A leucine on a short helix sits at the heart of this site, with alanines and a methionine beside it and a glutamate and an arginine on a second helix. The target is a putative pterin-4-alpha-carbinolamine dehydratase from Alphaproteobacteria, and the binder is an antibody Fv.

Target: MVEKIPADAWALMSSGLPAWKKLEGSDAIKRVIKFDNFNQAWGFMTRIALEAERINHHPEWLNIYGKVEVTLTTHECDGLSERDIILARFIDATVHEMTTNQEKEHA

Starting design: VH: QVQLVQSGAEVKKPGSSVKVSCKASGYLSTVNITSWVRQAPGQGLEWIGGIDEDEDETNYNAKFQGRVTITVDKSTTTAYMELSSLRSEDTAVYFCARLVIDIDGDADYVWGQGTTVTVSS VL: DIQMTQSPSSLSASVGDRVTITCKASQSISIFLAWYQQKPGKAPKFLIYAADTLASGVPDRFSGSGSGTDFTLTISSLQPEDFATYFCQQLKTNQTTFGQGTKLEIK

Predicted starting complex, target first:
């Protein structure tokens, strides 16, 4: 069951997602992520796909070489729901982990 | 540097009303949401209600609906909570809290100092 | 209403200890959980939101985890200023509720 998020809960959850932009004219959020190469982009997408299937909530996305564009929305509530927030946060954590590992490899 | 200053302590008789004010200064946030919470002596926290100024939405704890009114004065950046038909079990410290989300997306709920309301028979 | 139950009701610990406090919801609240710290005679302090995200200015010895019904607040190395009462709050619904509190005392 998809429930409306209270105003302060939404404000708090949105504050933790600064890399995501709300799309004009639709109730959706989008993030563009650029990796150095396709292997990193594919590894990222593979990890997100597994989580998306686990929570039964899947992104709309586009991949071109190292670039991944991810759009999240929930058609059941004509907008954004807790599922979009959960997946967005997982995506952000995955990007952070992969970026941190890249920094260690260059050290 | 957000600061919330609440009105002073009150002693009330059962059946009367109390109106607590909460004035904000230095408030810079992308949202304008205020919550009211109380704490009876030796007890935990109890949500009373809240207001979203930007959406003109007020929500109340069902236990207080019909007895509580939350309003704002935007010109003075002051929120108010009025509780009517007071009973002895309404004796508590009443807090306001305002959600602060800065330009970098860092979040805090900033609380007032509390207002002690004593209802004695 | 969603009931929030904290465990333990109180505990004693020493500076430097690792401390874990739990919060259980009567039904799923996804990740819409906040943690607060309150010292005697003071207003609560906002610690964590979205189950695992630190509020502004909160030291990284605090961490949160969990989703659904079971949540944990952890203090990795207890400091003298951490002795306080801790509350959880569900923000899933407009009828938001707090746990009863957990008092953390100096041993």
């Amino acid at each position: 069951m998809v429930e409306k998020i209270p105003a302060d809960a939404w404000a708090l959850m949105s504050s933790g997602l600064p890399a995501w932009k709300k799309l004009e004219g639709s109730d959706a959020i989008k993030r563009v992520i650029k990796f150095d190469n396709f292997n990193q982009a594919w590894g990222f997408m593979t990890r997100i796909a597994l989580e998306a299937e686990r929570i039964n909530h899947h992104p709309e996305w586009l991949n071109i070489y190292g670039k991944v564009e991810v759009t999240l929305t929930t058609h059941e509530c004509d907008g954004l729901s807790e599922r979009d927030i959960i997946l967005a946060r997982f995506i952000d954590a995955t990007v952070h982990e992969m970026t941190t590992n890249q920094e260690k490899e260059h050290a | 540097q957000v600061q919330l200053v609440q009105s002073g302590a009150e002693v009330k008789k059962p059946g009367s009303s109390v109106k607590v004010s909460c004035k904000a200064s230095g408030y810079l946030s992308t949202v304008n949401i205020t919550s009211w919470v109380r704490q009876a002596p030796g007890q935990g926290l109890e949500w009373i209600g809240g207001i979203d100024e930007d959406e003109d939405e007020t929500n109340y704890n069902a236990k207080f609906q019909g007895r509580v009114t939350i309003t704002v004065d935007k010109s003075t950046t002051t929120a108010y909570m009025e509780l009517s038909s007071l009973r002895s079990e309404d004796t508590a410290v009443y807090f306001c809290a305002r959600l602060v989300i800065d330009i970098d997306g860092d979040a805090d709920y900033v609380w007032g100092q509390g207002t002690t309301v004593t209802v004695s028979s | 209403d969603i009931q929030m139950t904290q465990s333990p009701s109180s505990l004693s610990a020493s500076v430097g200890d690792r401390v874990t406090i739990t919060c259980k919801a009567s039904q799923s609240i996804s990740i819409f959980l906040a943690w607060y710290q309150q010292k005697p005679g003071k207003a609560p302090k906002f610690l964590i939101y979205a189950a695992d995200t630190l509020a502004s200015g909160v030291p990284d010895r605090f961490s949160g985890s969990g989703s659904g019904t079971d949540f944990t607040l952890t203090i990795s190395s207890l400091q003298p200023e951490d002795f306080a009462t801790y509350f959880c709050q569900q923000l899933k619904t407009n009828q938001t509720t707090f746990g009863q509190g957990t008092k953390l005392e100096i041993k």

All structures and binding changes here are computed predictions, not measurements. Binder residues carry H: (heavy chain) or L: (light chain), and target residues have no prefix. Numbering is sequential along each chain. The baseline is the best design so far.

## Design 1

H:Val31 rests on Ala11, H:Ala107 grazes Leu12 and Ser15, H:Tyr109 hydrogen-bonds to Asp8, and L:Tyr49 covers Leu12 and hydrogen-bonds to Ser15. Should we expect H:V31P, H:A107V, H:Y109N and L:Y49R to leave binding intact, or change it?

Change it, much for the worse: the prediction cannot place the antibody reliably. Losing both tyrosines may be responsible, but no swap is isolated.

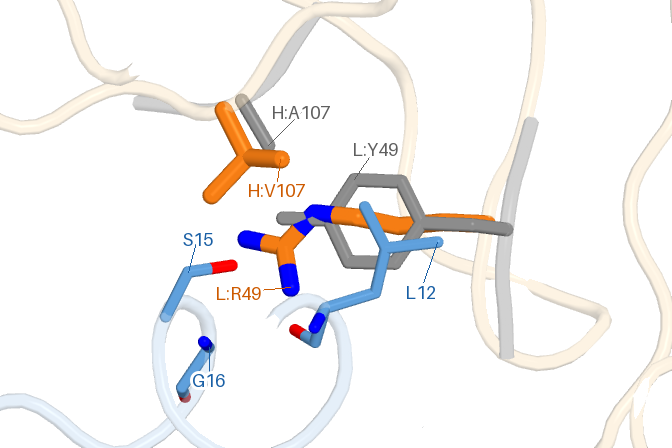
L:Y49R and H:A107V laid onto the baseline pose near Leu12 and Ser15, with old side chains gray, new ones orange and target residues blue. Throughout, dashed lines are the polar contacts of just the one model drawn; the text follows the consensus of the predictions, so the two can differ.

## Design 2

H:Leu99 contacts Asp8 and Leu12, H:Ala107 brushes Leu12 and Ser15, L:Ala50 meets Met13, and L:Lys92 forms a salt bridge with Glu82. What is the expected effect of H:L99V, H:A107T, L:A50Q and L:K92Y?

They are expected to diminish binding greatly, and no dependable pose emerges. Crowding at Met13 or a bulky ring beside Glu82 could contribute.

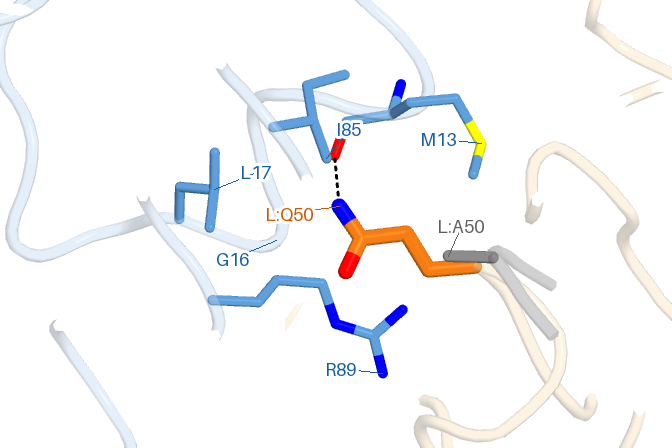
L:A50Q beside Met13, Ile85 and Arg89.

## Design 3

L:Ile31 skims Met13, Ile86 and Arg89, L:Thr53 hydrogen-bonds to Arg89, L:Lys92 pairs with Glu82, and L:Asn94 lies against Pro6. Will L:I31L, L:T53W, L:K92V and L:N94R let the binder engage more strongly?

No, about as strongly in the prediction, so the baseline stays. L:Leu31 meets Arg89, L:Trp53 covers Met13, Gly16 and Arg89, and L:Phe32 gains Ala9. L:Val92 touches Glu82 without a charge pair, while L:Arg94 hardly reaches Pro6. Added packing may offset the lost polar bonds.

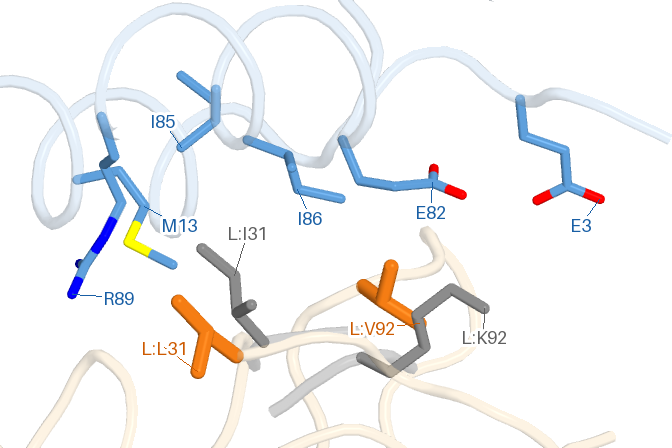
L:K92V and L:I31L with Met13, Glu82 and Arg89.

## Design 4

H:Leu99 sits against Asp8 and Leu12. Should H:L99H leave binding intact, or change it?

Predicted binding changes for the worse, and the pose becomes uncertain. A flat, polar histidine probably fits against Leu12 less well than a branched hydrocarbon does.

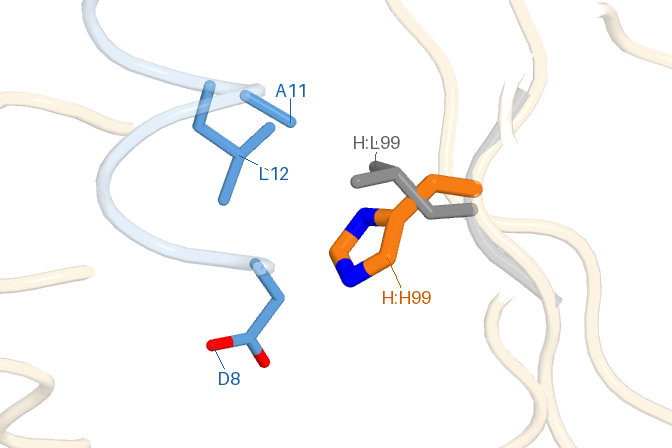
H:L99H laid onto the baseline pose near Asp8, Ala11 and Leu12.

## Design 5

L:Asn94 touches Pro6. What effect should we expect from L:N94F?

Essentially none on predicted binding, and the swap is not kept. The ring reaches Ile5 as well as Pro6, which suggests that extra packing on this stretch of loop is worth little.

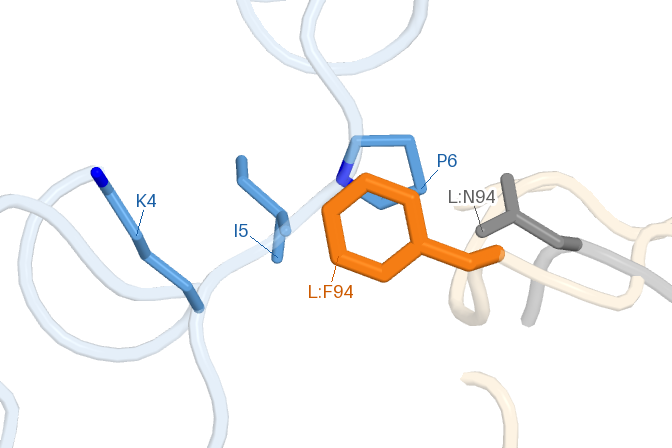
L:N94F beside Lys4, Ile5 and Pro6.

## Design 6

H:Ile33 contacts Ala7 and Asp8, H:Leu99 contacts Asp8 and Leu12, H:Tyr109 hydrogen-bonds to Asp8, and L:Tyr49 engages Leu12 and Ser15. Will H:I33P, H:L99R, H:Y109F and L:Y49R strengthen the hold?

No, it is predicted to be far weaker, with no settled placement. Two arginines replace neighbours of Leu12, where burying charge is probably costly, though the other swaps may share the blame.

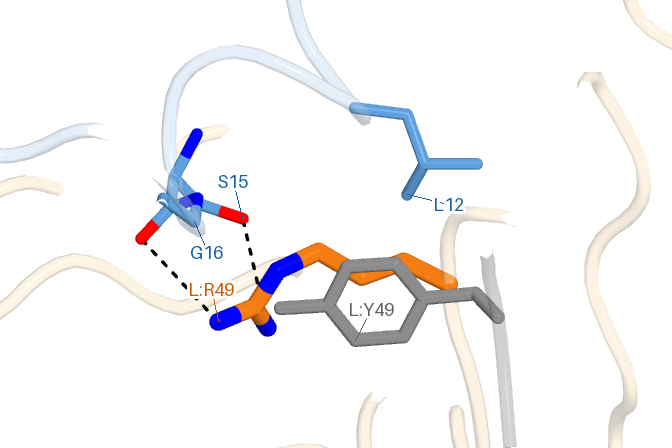
L:Y49R near Leu12, Ser15 and Gly16.

## Design 7

H:Ile33 lies on Ala7 and Asp8, and L:Lys92 pairs with Glu82. Should we expect H:I33F and L:K92R to leave binding as it is, or change it?

Change it, for the better, the prediction says, and this becomes the baseline. H:Phe33 rests on Asp8, and L:Phe32 gains Ala9. L:Arg92 keeps the salt bridge, leans on Glu3 and hydrogen-bonds to the backbone of Glu3 and Lys4. Arginine's branched tip can serve several partners at once, which plausibly helps, but neither swap is tested alone.

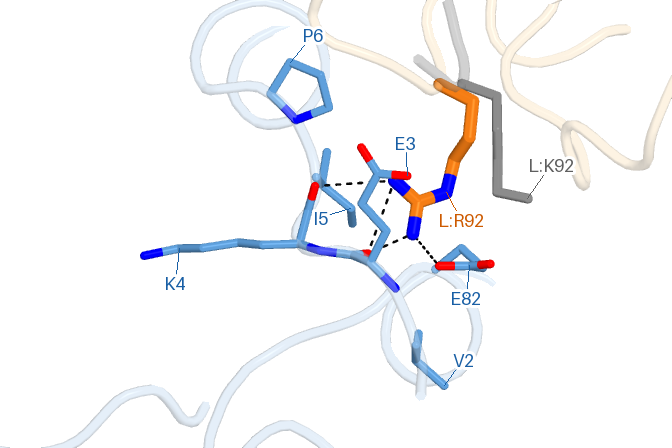
L:K92R with Glu3, Lys4 and Glu82.

## Design 8

L:Ser30 only just reaches Glu82 and Ile86. What is the expected effect of L:S30Y?

It is expected to enhance binding greatly, and it joins the baseline. L:Tyr30 lies across Glu82, Ile85 and Ile86, while H:Ile101 loses Ser15. The broad ring likely buries hydrophobic surface on the second helix that serine is too small to cover.

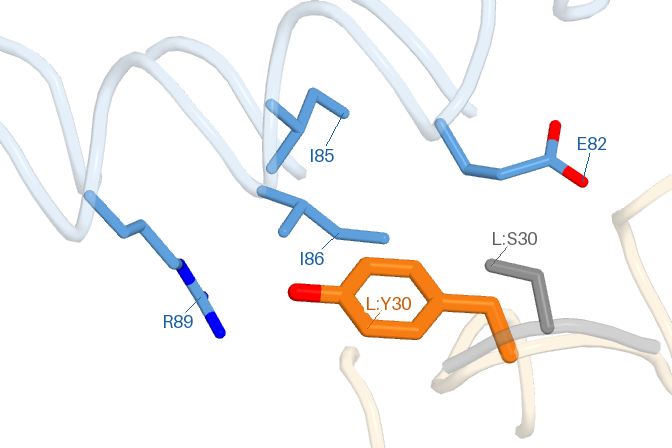
L:S30Y beside Glu82, Ile85 and Ile86.

## Design 9

L:Tyr30 covers Glu82, Ile85 and Ile86, L:Ile31 now meets Met13, L:Tyr49 rests on Leu12, and L:Arg92 links Glu3, Lys4 and Glu82. Will L:Y30L, L:I31V, L:Y49Q and L:R92H make the binder engage more strongly?

No, far less strongly in the prediction, which yields no trustworthy pose. Each replacement is smaller, so several contacts may weaken together.

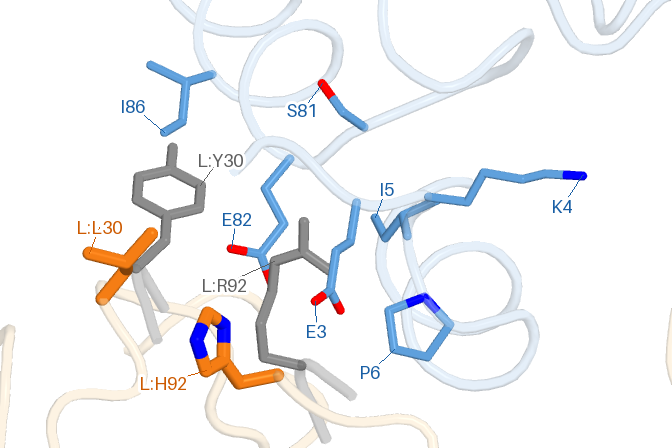
L:R92H and L:Y30L near Glu3, Lys4, Glu82 and Ile86.

## Design 10

L:Arg92 bonds to Glu82 and the backbone of Glu3 and Lys4. Should L:R92W preserve binding, or change it?

Modelled binding changes sharply for the worse, and the antibody's position is unresolved. Tryptophan cannot reproduce arginine's charged network. Since valine is tolerated here in Design 3, the ring's bulk probably matters too.

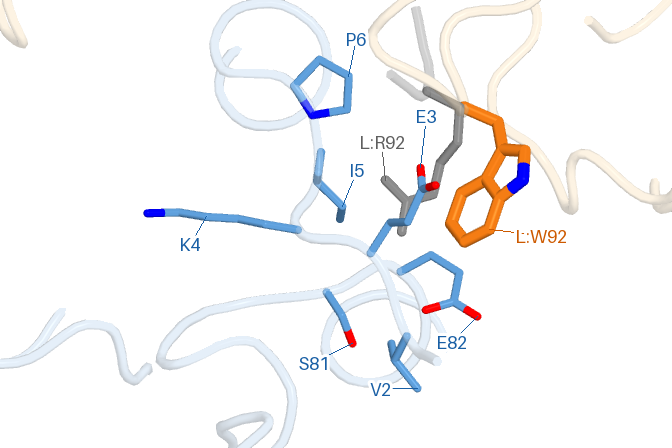
L:R92W among Glu3, Lys4 and Glu82.

## Design 11

H:Val31 grazes Ala11, H:Phe33 contacts Asp8, H:Ile101 sits on Ala11, and L:Arg92 holds Glu3, Lys4 and Glu82. What should H:V31I, H:F33R, H:I101T and L:R92Y do to binding?

They are expected to diminish it severely, leaving no reliable structure to inspect. Another ring replacing L:Arg92 echoes Design 10, although the heavy-chain swaps could also hurt.

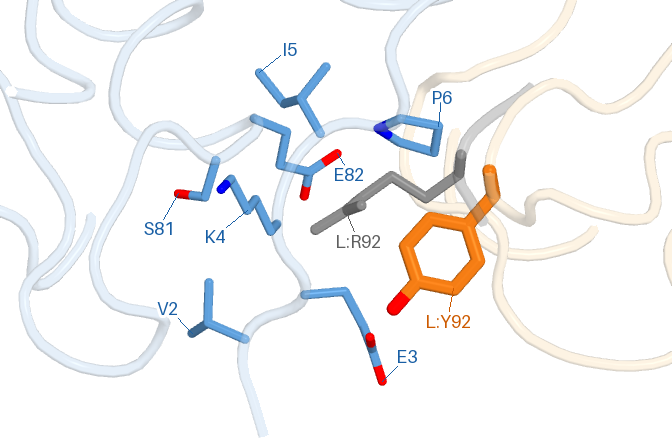
L:R92Y near Glu3, Lys4 and Glu82.

## Design 12

L:Tyr30 spans Glu82, Ile85 and Ile86, while L:Arg92 ties Glu82 to Glu3 and Lys4. Will the reversions L:Y30S and L:R92K tighten binding?

No, predicted binding is much weaker. Serine touches only Glu82, and lysine keeps the salt bridge without the backbone bonds. L:Ile31 also loses Met13. H:Val31 gains Ala11, and H:Ile101 and the H:Gly105 backbone engage Ser15, but apparently these cannot make up for the light chain's losses.

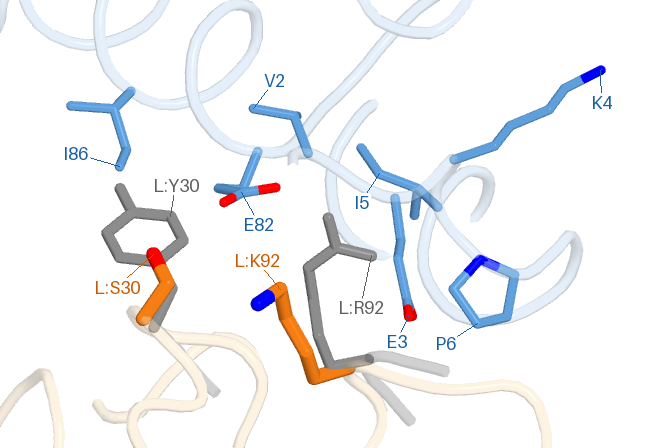
L:R92K and L:Y30S with Glu3, Lys4, Glu82 and Ile86.

## Design 13

H:Ile101 contacts Ala11, H:Ala107 brushes Leu12, H:Tyr109 hydrogen-bonds to Asp8, and L:Leu91 lightly touches Pro6, Asp8, Ala9 and Leu12. Should we expect H:I101L, H:A107I, H:Y109W and L:L91F to leave binding intact, or change it?

The predicted change is for the better, and all four enter the baseline. H:Ile107 presses on Leu12, and L:Phe91 covers Ala9, Leu12 and Met13. H:Leu101 and H:Trp109 make only glancing contact, the hydrogen bond to Asp8 is gone, and several neighbouring contacts shift. Fuller hydrophobic packing around Leu12 may outweigh the losses, though no single swap can take the credit.

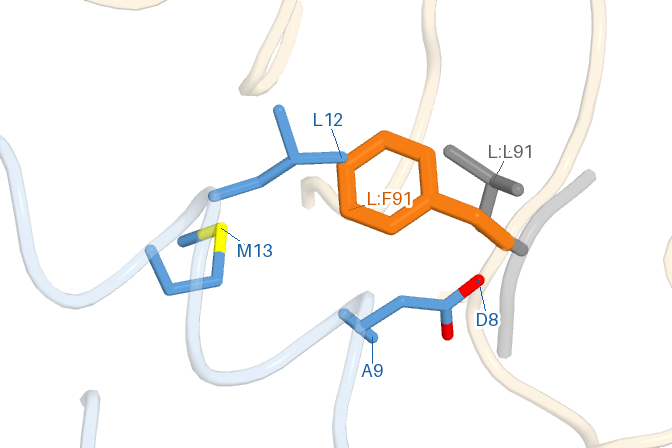
L:L91F beside Ala9, Leu12 and Met13.

## Design 14

L:Tyr30 lies on Glu82, Ile85 and Ile86, and L:Ile31 on Met13. What is the expected effect of L:Y30G and L:I31L?

They are expected to diminish binding greatly. Glycine makes no lasting contact, and L:Leu31 merely skims Met13 and Arg89, although H:Ile107 gains Ser15. Uncovering the second helix is the likelier cause, given Design 8.

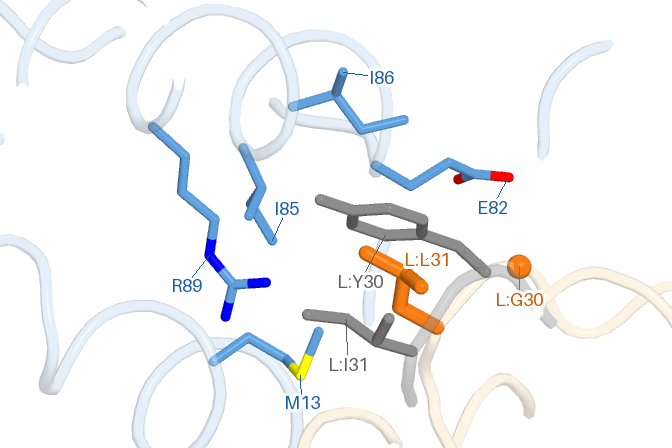
L:Y30G and L:I31L near Met13, Glu82, Ile85 and Ile86.

## Design 15

H:Leu101 grazes Ala11 and Ser14, L:Tyr30 covers the second helix, L:Leu54 has no stable target contact, and L:Phe91 meets Ala9, Leu12 and Met13. Will H:L101I, L:Y30S, L:L54R and L:F91L let the binder engage more strongly?

No, far less strongly, as modelled. L:Ser30 keeps only Glu82, L:Leu91 sits loosely, and neither H:Ile101 nor L:Arg54 holds the target. L:Ile31 trades Met13 for Arg89, L:Asp52 forms a salt bridge with Arg89, and H:Ile107 gains Ser15. Losing both aromatic rings probably outweighs these additions.

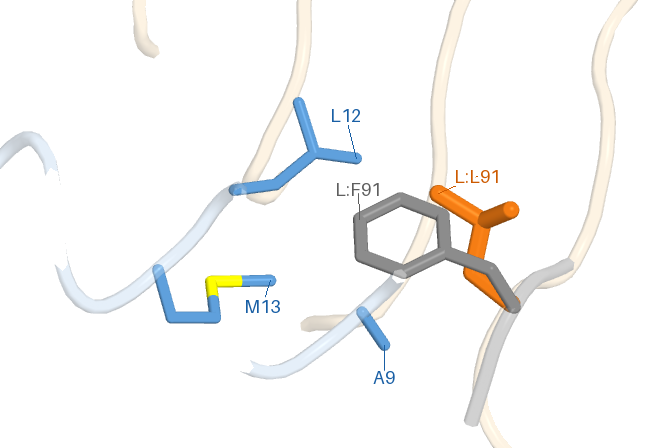
L:F91L beside Ala9, Leu12 and Met13.

## What the target wants

Design 13 is the best overall, with a confidently modelled interface and predicted binding far better than at the start. It carries H:I33F, H:I101L, H:A107I, H:Y109W, L:S30Y, L:L91F and L:K92R.

Final design: VH: QVQLVQSGAEVKKPGSSVKVSCKASGYLSTVNFTSWVRQAPGQGLEWIGGIDEDEDETNYNAKFQGRVTITVDKSTTTAYMELSSLRSEDTAVYFCARLVLDIDGDIDWVWGQGTTVTVSS VL: DIQMTQSPSSLSASVGDRVTITCKASQSIYIFLAWYQQKPGKAPKFLIYAADTLASGVPDRFSGSGSGTDFTLTISSLQPEDFATYFCQQFRTNQTTFGQGTKLEIK

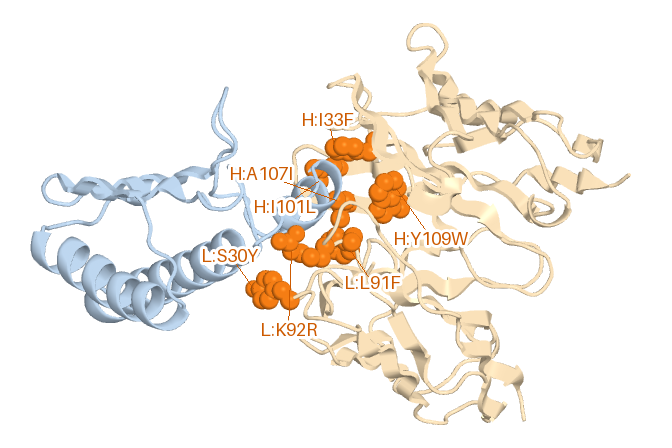
The final complex, with the target pale blue, the binder pale orange and side chains that differ from the start as orange spheres.

The predictions favor hydrophobic cover over both helices. The clearest case is L:Tyr30, whose ring spans Glu82, Ile85 and Ile86. Around Leu12 they favor aliphatic H:Leu99 and H:Ile107 with aromatic L:Phe91 and L:Tyr49, though only H:Leu99 is probed alone. L:Phe46, L:Ile31, L:Ala50 and L:Phe32 complete the cover over Leu12 and Met13, and H:Phe33 rests on Ala7 and Asp8. At the polar edge they favor L:Arg92, which reaches both Glu82 and the backbone of Glu3 and Lys4.

They disfavor shrinking L:Tyr30, replacing L:Arg92 with a ring, and putting polar or charged side chains against Leu12. Extra bulk beside Pro6 brings no predicted gain.